Target, a SpoIIAA-like protein from Hyphomicrobiales: MPLHIDIDHDQRLVRTTASGLIFLKDVLDYLDTVATRDVMAYAKLFDATRAEFSLSDDDMMVLGARVSAYAEMDPRGPIALIVASDTAEDLGRRYANLGGAARPLKIFRKIDDGWKWLQAEAKS

Starting nanobody, numbered sequentially like the target: QVQLVESGGGLVQPGGSLRLSCVASGFTSSNYVMNWFRQAPGKEREFVAGVYGRDGRTYYADSVKGRFTVSRDDAKNTVYLQMNSLKPEDTGVYYCKRIDVDTLYELWGQGTQVTVSS

This is the structural model for those sequences.
């Protein structure tokens, strides 16, 4: 599975590891899973360091349309996105802009920095 | 029957303007992406501009940003591409493409020719 999702209800945390080549449907299935498992309010630690995203401009716009529909559903959980390249960082910033996100999203190069930031957001 | 029909292409001089229309019929979904692509002879289709989401958000390729404007008229089921300050490199067949956000079903129009030449 290119996306492995681990839900920790005690910490109110969704840990996701992306690996290999990721297409639009994989990202949409992730978003749908978070919604159907009722964890949209949880903090998200998304490790994309071992993934390469194959997303066209069309794909990014479909993703933007899905994300903005979810934003209408009171999504509040912060997102720490962990990346290993400038290309992945640019995609992460486009993602943040697509849905008009009212939720905190921050991009990191190291998973420990992302986790530390998420813990600080939980105290706010 | 579902259908996309482009119109408004033509021959213009550099610096001129054109407005393309893409009329959609037979679709029922309100959450869709409607994109414009163009294809010059011997080249692959390239993304130009698009509109997405129920609130009509827009996105533009760098090569057209500031010169082209995409807009939507839901009452007419039409998406427009206003092309200003046209350059010879804008020459090509312009296609609209619709993607249903829920089903990922996509359909292309047949295209309209834009030629920018002195």
């Amino acid at each position: 599975m290119p996306l492995h999702i681990d839900i920790d209800h005690d910490q109110r945390l969704v840990r996701t590891t992306a690996s290999g080549l990721i297409f639009l449907k994989d990202v949409l299935d992730y978003l749908d899973t978070v919604a159907t498992r009722d964890v949209m309010a949880y903090a998200k630690l998304f490790d994309a360091t071992r993934a390469e995203f194959s997303l066209s401009d069309d794909d990014m716009m479909v993703l933007g349309a899905r994300v903005s529909a979810y934003a209408e559903m009171d999504p509040r959980g912060p997102i720490a996105l962990i990346v290993a390249s400038d290309t992945a960082e640019d995609l992460g910033r486009r993602y943040a802009n697509l849905g008009g996100a009212a939720r905190p999203l921050k991009i990191f190069r190291k998973i420990d920095d992302g986790w530390k930031w998420l813990q600080a957001e939980a105290k706010s | 029957q579902v259908q996309l029909v482009e119109s408004g292409g033509g021959l213009v001089q550099p610096g001129g303007s054109l407005r393309l229309s893409c009329v959609a019929s037979g679709f029922t979904s309100s959450n869709y992406v409607m994109n414009w692509f163009r294809q010059a002879p011997g080249k692959e289709r390239e993304f130009v501009a698009g509109v997405y989401g129920r609130d009509g958000r827009t996105y533009y390729a760098d090569s057209v940003k500031g010169r082209f404007t995409v807009s939507r008229d839901d009452a007419k089921n039409t998406v427009y591409l206003q092309m200003n300050s046209l350059k010879p490199e804008d020459t090509g067949v312009y296609y609209c493409k619709r993607i249903d956000v829920d089903t990922l079903y996509e359909l292309w129009g047949q295209g309209t020719q834009v030629t920018v030449s002195s």

The site was mostly helical. Its acidic D58 was met by the nanobody's N35, F37, K97 and I99, while the neighbouring target residues M61, V62, G64 and A65 offered a largely nonpolar surface. Beyond these, the binder's CDR2 loop reached target L98, and CDR3 reached target R66, L24 and L28. All structures and effects described here were computed, not measured in experiments. Each mutant was compared with the reference, the best design up to that point.

## Mutant 1: V33F and K97H

With V33F and K97H, the modelled interface deteriorated sharply, and no reliable pose emerged. In the reference, binder V33 in CDR1 lay against target M61 and V62, and K97 in CDR3 formed a salt bridge with target D58. Phenylalanine may have crowded the first site, while histidine, shorter than lysine and mostly uncharged, was unlikely to sustain the bridge.

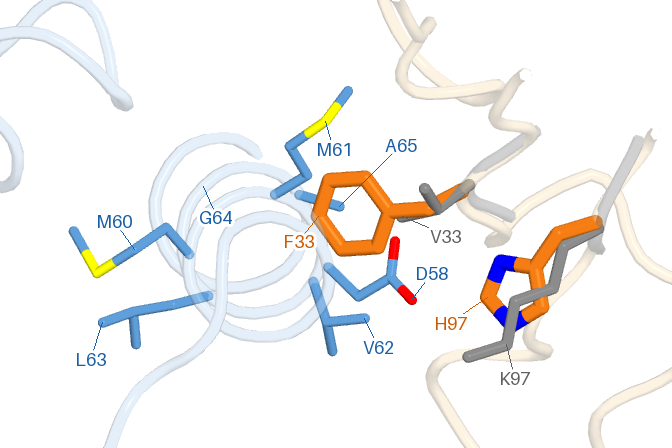
V33F and K97H overlaid on the reference pose near D58, M61 and V62, with old side chains gray, new ones orange and target residues blue. Throughout, dashed lines are the polar contacts of just the one model drawn; the text counts only contacts that most of the models share.

## Mutant 2: Y52L and R57A

The CDR2 pair Y52L and R57A was predicted to bind far worse. Binder Y52 had covered target M61, G64, A65 and L98, and both it and R57 had hydrogen-bonded to the L98 backbone. Neither new side chain could make such a bond, but without a trustworthy pose the responsible swap remained unclear.

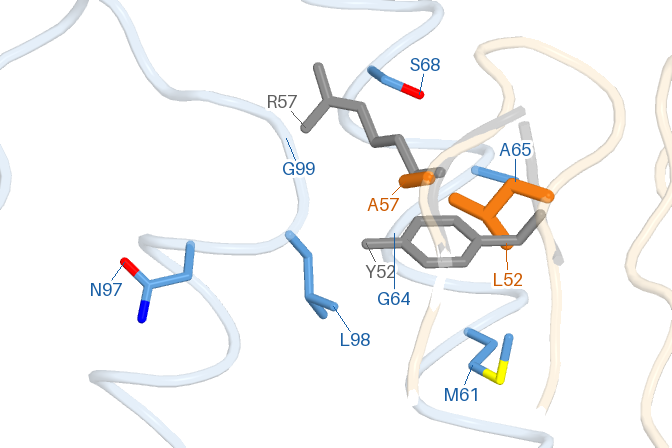
Y52L and R57A overlaid on the reference pose near target M61, A65 and L98.

## Mutant 3: G50I and L104E

G50I with L104E gave much weaker predicted binding and no convincing pose. Binder G50 in CDR2 had only grazed target M61, perhaps in a space too tight for isoleucine. L104 in CDR3 had rested against target L24 and L28, greasy neighbours that would offer little to a charged glutamate.

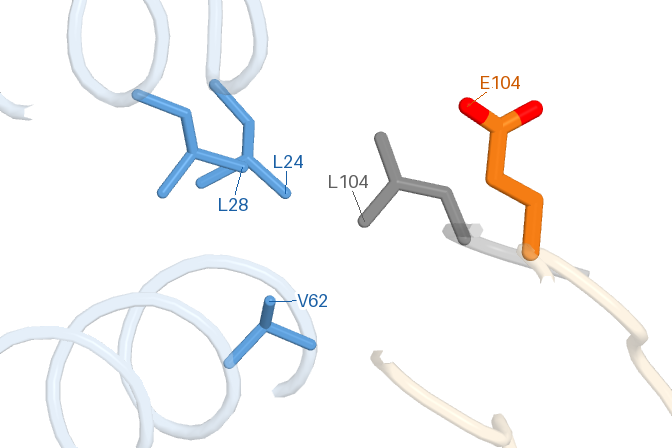
L104E overlaid on the reference pose beside target L24, L28 and V62.

## Mutant 4: N31Y and Y59R

Combining N31Y and Y59R made the modelled interface much poorer, leaving the pose uncertain. Binder N31 in CDR1 had made only glancing contact with target A65 and A69, while Y59 in CDR2 had leaned on M61. Either added bulk at the rim or a positive charge beside methionine could have been responsible.

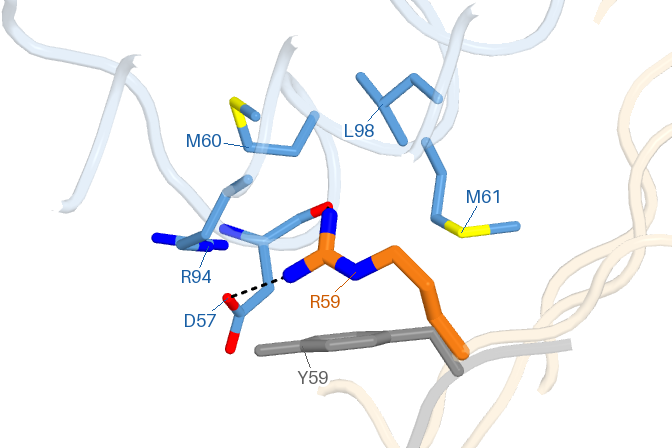
Y59R shown with target D57, M61, R94 and L98.

## Mutant 5: Y52L and D55S

With Y52L and D55S, the modelled interface improved greatly. Binder L52 kept the contacts with target M61, G64 and A65, a surface suited to a nonpolar side chain, but gave up those with L98. S55 brushed target S68, whereas D55 had had no steady partner. Elsewhere, binder R57 now lay against L98 and hydrogen-bonded to the backbone of target N97, Y59 met target R94, and L104 left L28.

CDR2 appeared to have settled differently, though neither swap could be credited alone. Because Y52L also occurred in mutant 2, its outcome evidently depended on the accompanying swap. Both changes were carried into the new reference.

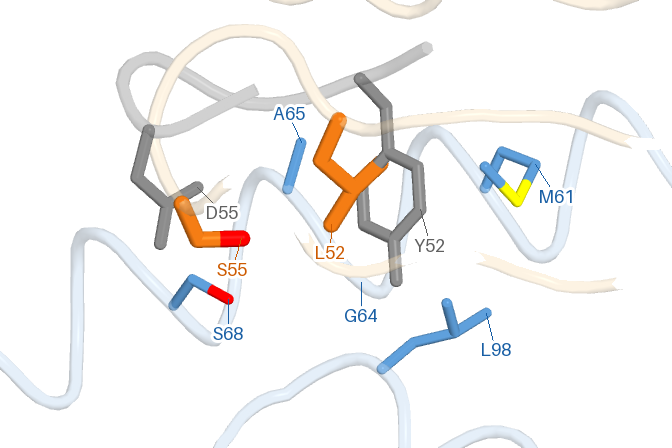
Y52L and D55S beside target M61, G64, A65 and S68.

## Mutant 6: G50L and V51T

Predicted binding fell steeply with G50L and V51T, and the complex could not be modelled reliably. Both CDR2 positions had been in only faint contact with target M61. A second bulky replacement for glycine again suggested a shortage of room, although the more polar threonine might also have disturbed the loop.

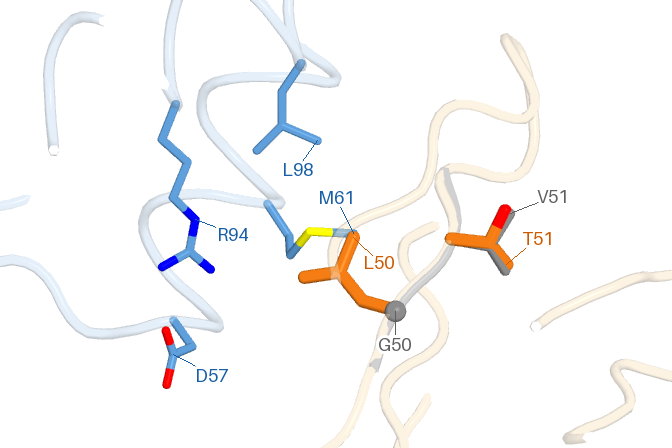
G50L and V51T overlaid on the reference pose near target D57, M61 and L98.

## Mutant 7: R57K and K97Q

The mutant carrying R57K and K97Q was predicted to bind far more weakly and had no dependable pose. Binder R57 had touched target L98 and G100 and bonded to the N97 backbone, contacts that lysine might not reproduce. Neutral glutamine at binder position 97 could not form the salt bridge with target D58, a plausible cost shared with mutant 1.

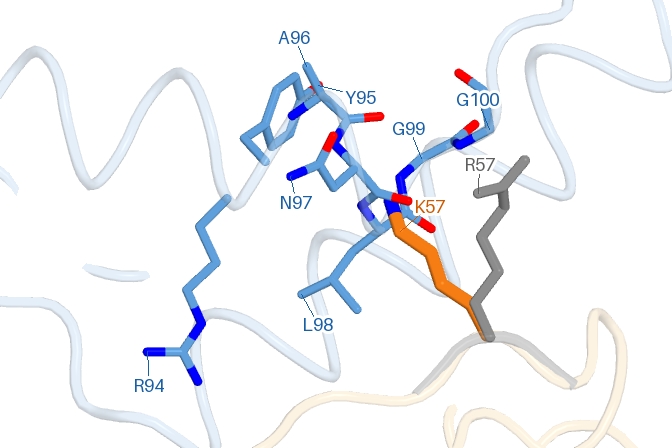
R57K overlaid on the reference pose beside target N97, L98 and G100.

## Mutant 8: T58I and L104A

T58I and L104A caused a large deterioration in the modelled interface, with no credible pose. Binder T58 in CDR2 had scarcely reached target L98, so its contacts explained little. L104 had rested on target V62 in this reference, and the much shorter alanine probably sacrificed that hydrophobic contact.

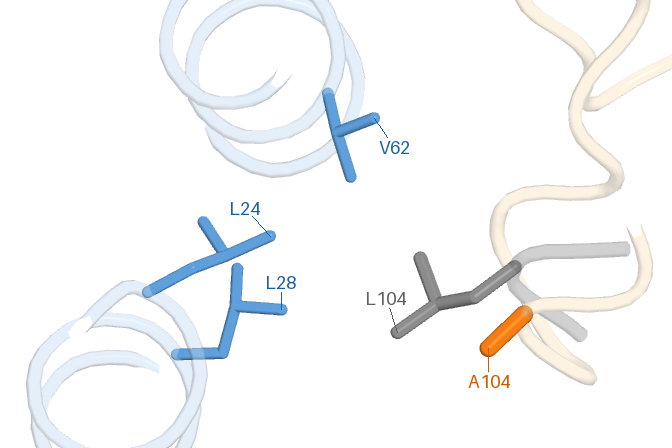
L104A shown with target L24, L28 and V62.

## Mutant 9: N35D and I99V

The N35D and I99V mutant was predicted to bind worse. Binder N35 in CDR1 had hydrogen-bonded to target D58, whereas aspartate put a negative charge beside that acid. In CDR3, the shorter V99 still reached target V62 but no longer D58. Binder F47 gained contact with M61, and L104 lost V62. Charge repulsion and looser packing around D58 were both likely contributors.

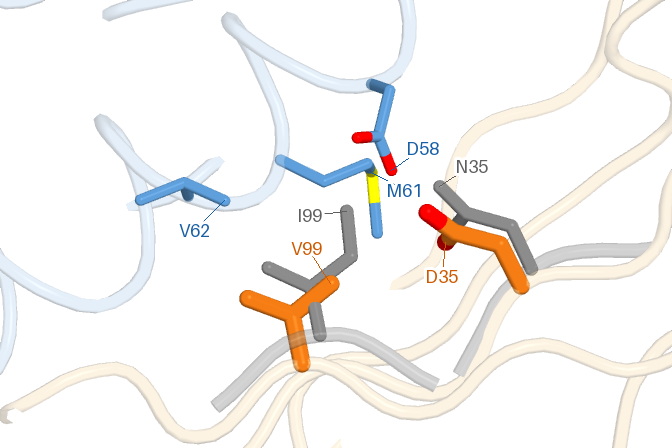
N35D and I99V beside target D58, M61 and V62.

## Mutant 10: L52N and V101I

After L52N and V101I, the modelled interface was far poorer and its pose unresolved. Asparagine was shorter and more polar than binder L52, and may have covered target M61, G64 and A65 less well. V101 in CDR3 had nestled against target A65 and R66, with its backbone hydrogen-bonded to R66, a fit that extra bulk could have upset.

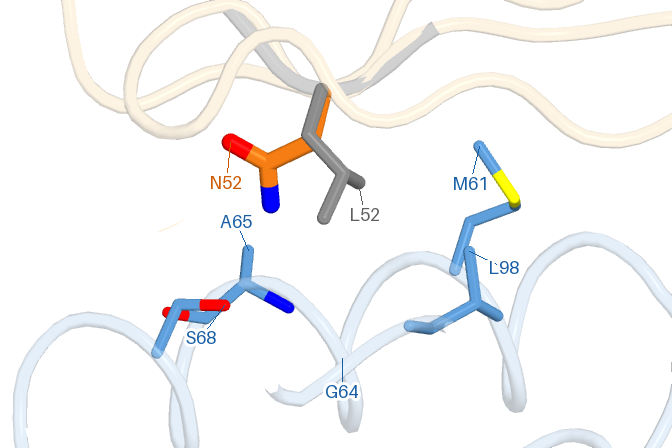
L52N overlaid on the reference pose near target M61, G64 and A65.

## Mutant 11: Y59E and V101L

Y59E together with V101L weakened predicted binding. Binder Y59 had lain against target R94, and glutamate instead formed a salt bridge with it and touched M61. L101 contacted target V62 and A65 but lost R66, including the backbone hydrogen bond, while binder L104 lost V62. The new charge pair apparently did not make up for the lost aromatic ring or the altered CDR3 fit.

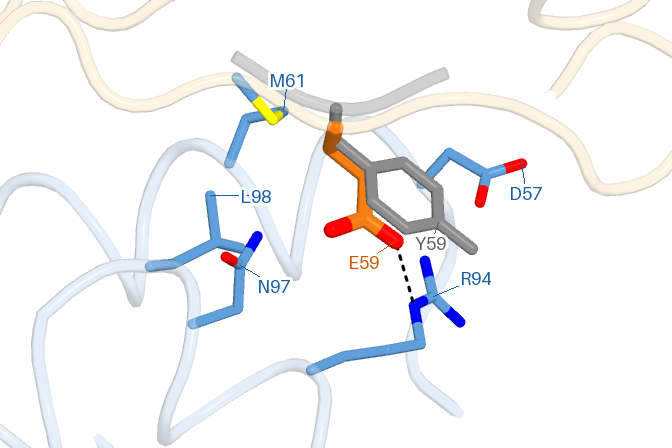
Y59E beside target M61, R94 and L98.

## Mutant 12: G50L and D102F

Much worse binding was predicted for G50L with D102F, which yielded no reliable pose. Leucine again replaced the binder's glycine near target M61. D102 in CDR3 had only skimmed target R66, but phenylalanine removed any attraction to that positive charge. Crowding at position 50 remained a plausible, unisolated cause.

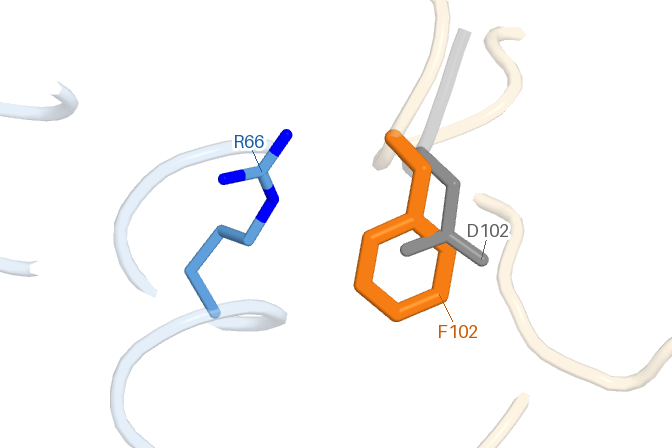
D102F overlaid on the reference pose beside target R66.

## Mutant 13: Y59Q and V101Y

The modelled interface deteriorated greatly with Y59Q and V101Y. Binder Q59 hydrogen-bonded to target R94 and the D57 backbone and touched M61 and L98. Binder F47, R54 and T58 also gained contacts. However, Y101 kept only its packing against target R66, losing A65 and the backbone bond. Binder V33 left V62, and K97 and I99 no longer fitted snugly against D58. The gains seemed to come at the expense of the centre of the interface.

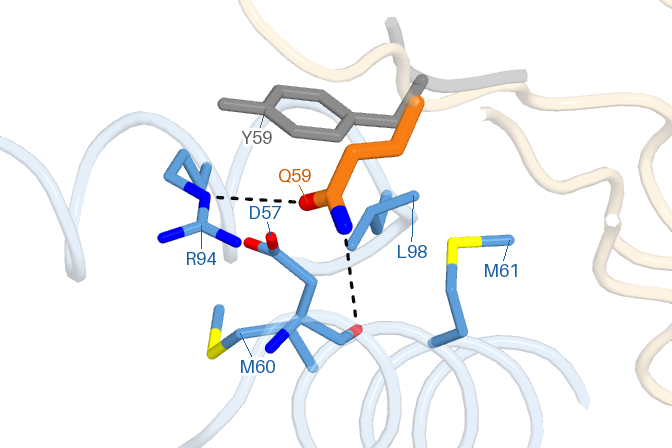
Y59Q beside target D57, M61, R94 and L98.

## Mutant 14: Y59F and V101I

Though chemically modest, Y59F and V101I were predicted to bind far more weakly, with no trustworthy pose. The first removed the hydroxyl from the binder ring beside target R94, and the second enlarged the residue against A65 and R66. Every enlargement of V101 had accompanied a setback, suggesting a tight fit, although none was tested alone.

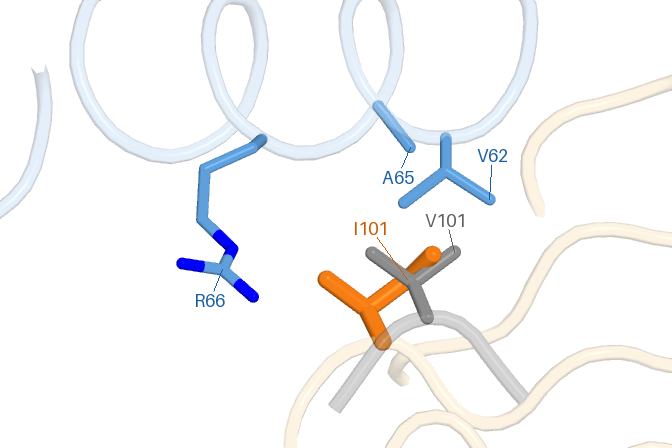
V101I shown with target V62, A65 and R66.

## Mutant 15: L52Q and R57I

With L52Q and R57I, the nanobody was predicted to bind more tightly. Binder Q52 gave up target M61 but stayed against G64 and A65 and added hydrogen bonds to the backbones of A65 and L98. Its greater reach may explain the contrast with asparagine in mutant 10. I57 lost the bond to target N97 and the contact with G100, but kept a nonpolar contact with L98. Binder Y59 also reached L98, and L104 moved from V62 back to L28.

The swaps may have complemented each other, with glutamine supplying backbone bonds as isoleucine covered the leucine. Both were kept.

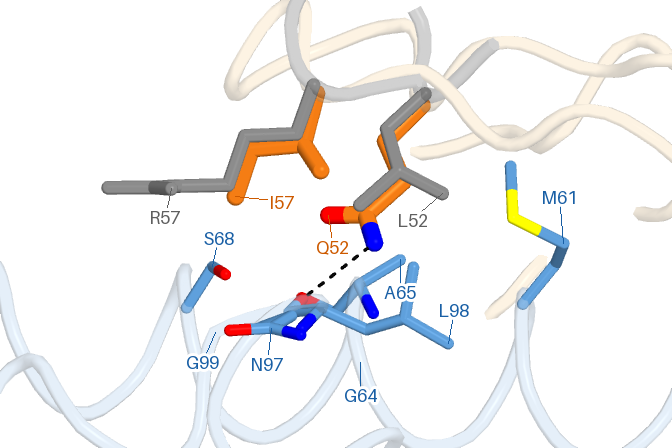
L52Q and R57I beside target G64, A65, N97 and L98.

## What the target favored

Mutant 15 was the best design overall. It differed from the start by Y52Q, D55S and R57I, had a confidently modelled interface and was predicted to bind far better.

Final sequence: QVQLVESGGGLVQPGGSLRLSCVASGFTSSNYVMNWFRQAPGKEREFVAGVQGRSGITYYADSVKGRFTVSRDDAKNTVYLQMNSLKPEDTGVYYCKRIDVDTLYELWGQGTQVTVSS

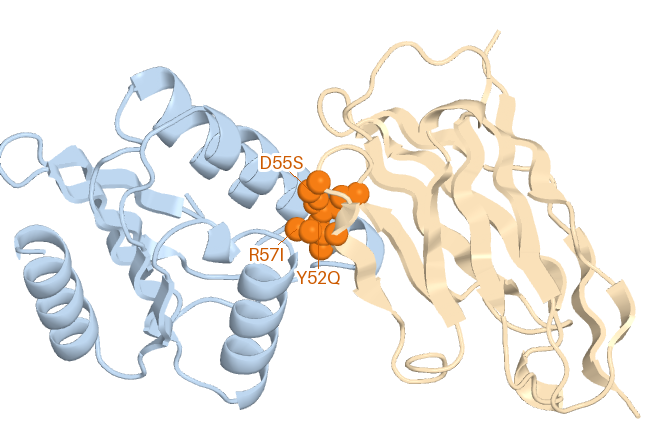
The final complex, with the target pale blue, the binder pale orange and side chains that differ from the start as orange spheres.

Since swaps always came in pairs, the preferences of individual positions were inferences. Around target D58, the predictions favored a positive binder K97, a neutral hydrogen-bonding N35, and close packing from F37 and I99. Along the helix, they favored compact nonpolar side chains, with V33 against target M61 and V62 and V101 against A65 and R66. A sizeable hydrophobic residue at binder position 104 suited target L28 or V62.

In CDR2, the preferred combination was Q52 bonding to the target backbone, a small neutral S55, nonpolar I57 against target L98, and Y59 both touching and hydrogen-bonding to target R94. Binder R54 also paired with target E72 in the final model. The predictions argued against enlarging binder G50 or V101, replacing Y59, shrinking or charging L104, removing the charge of K97, or placing another acid beside target D58.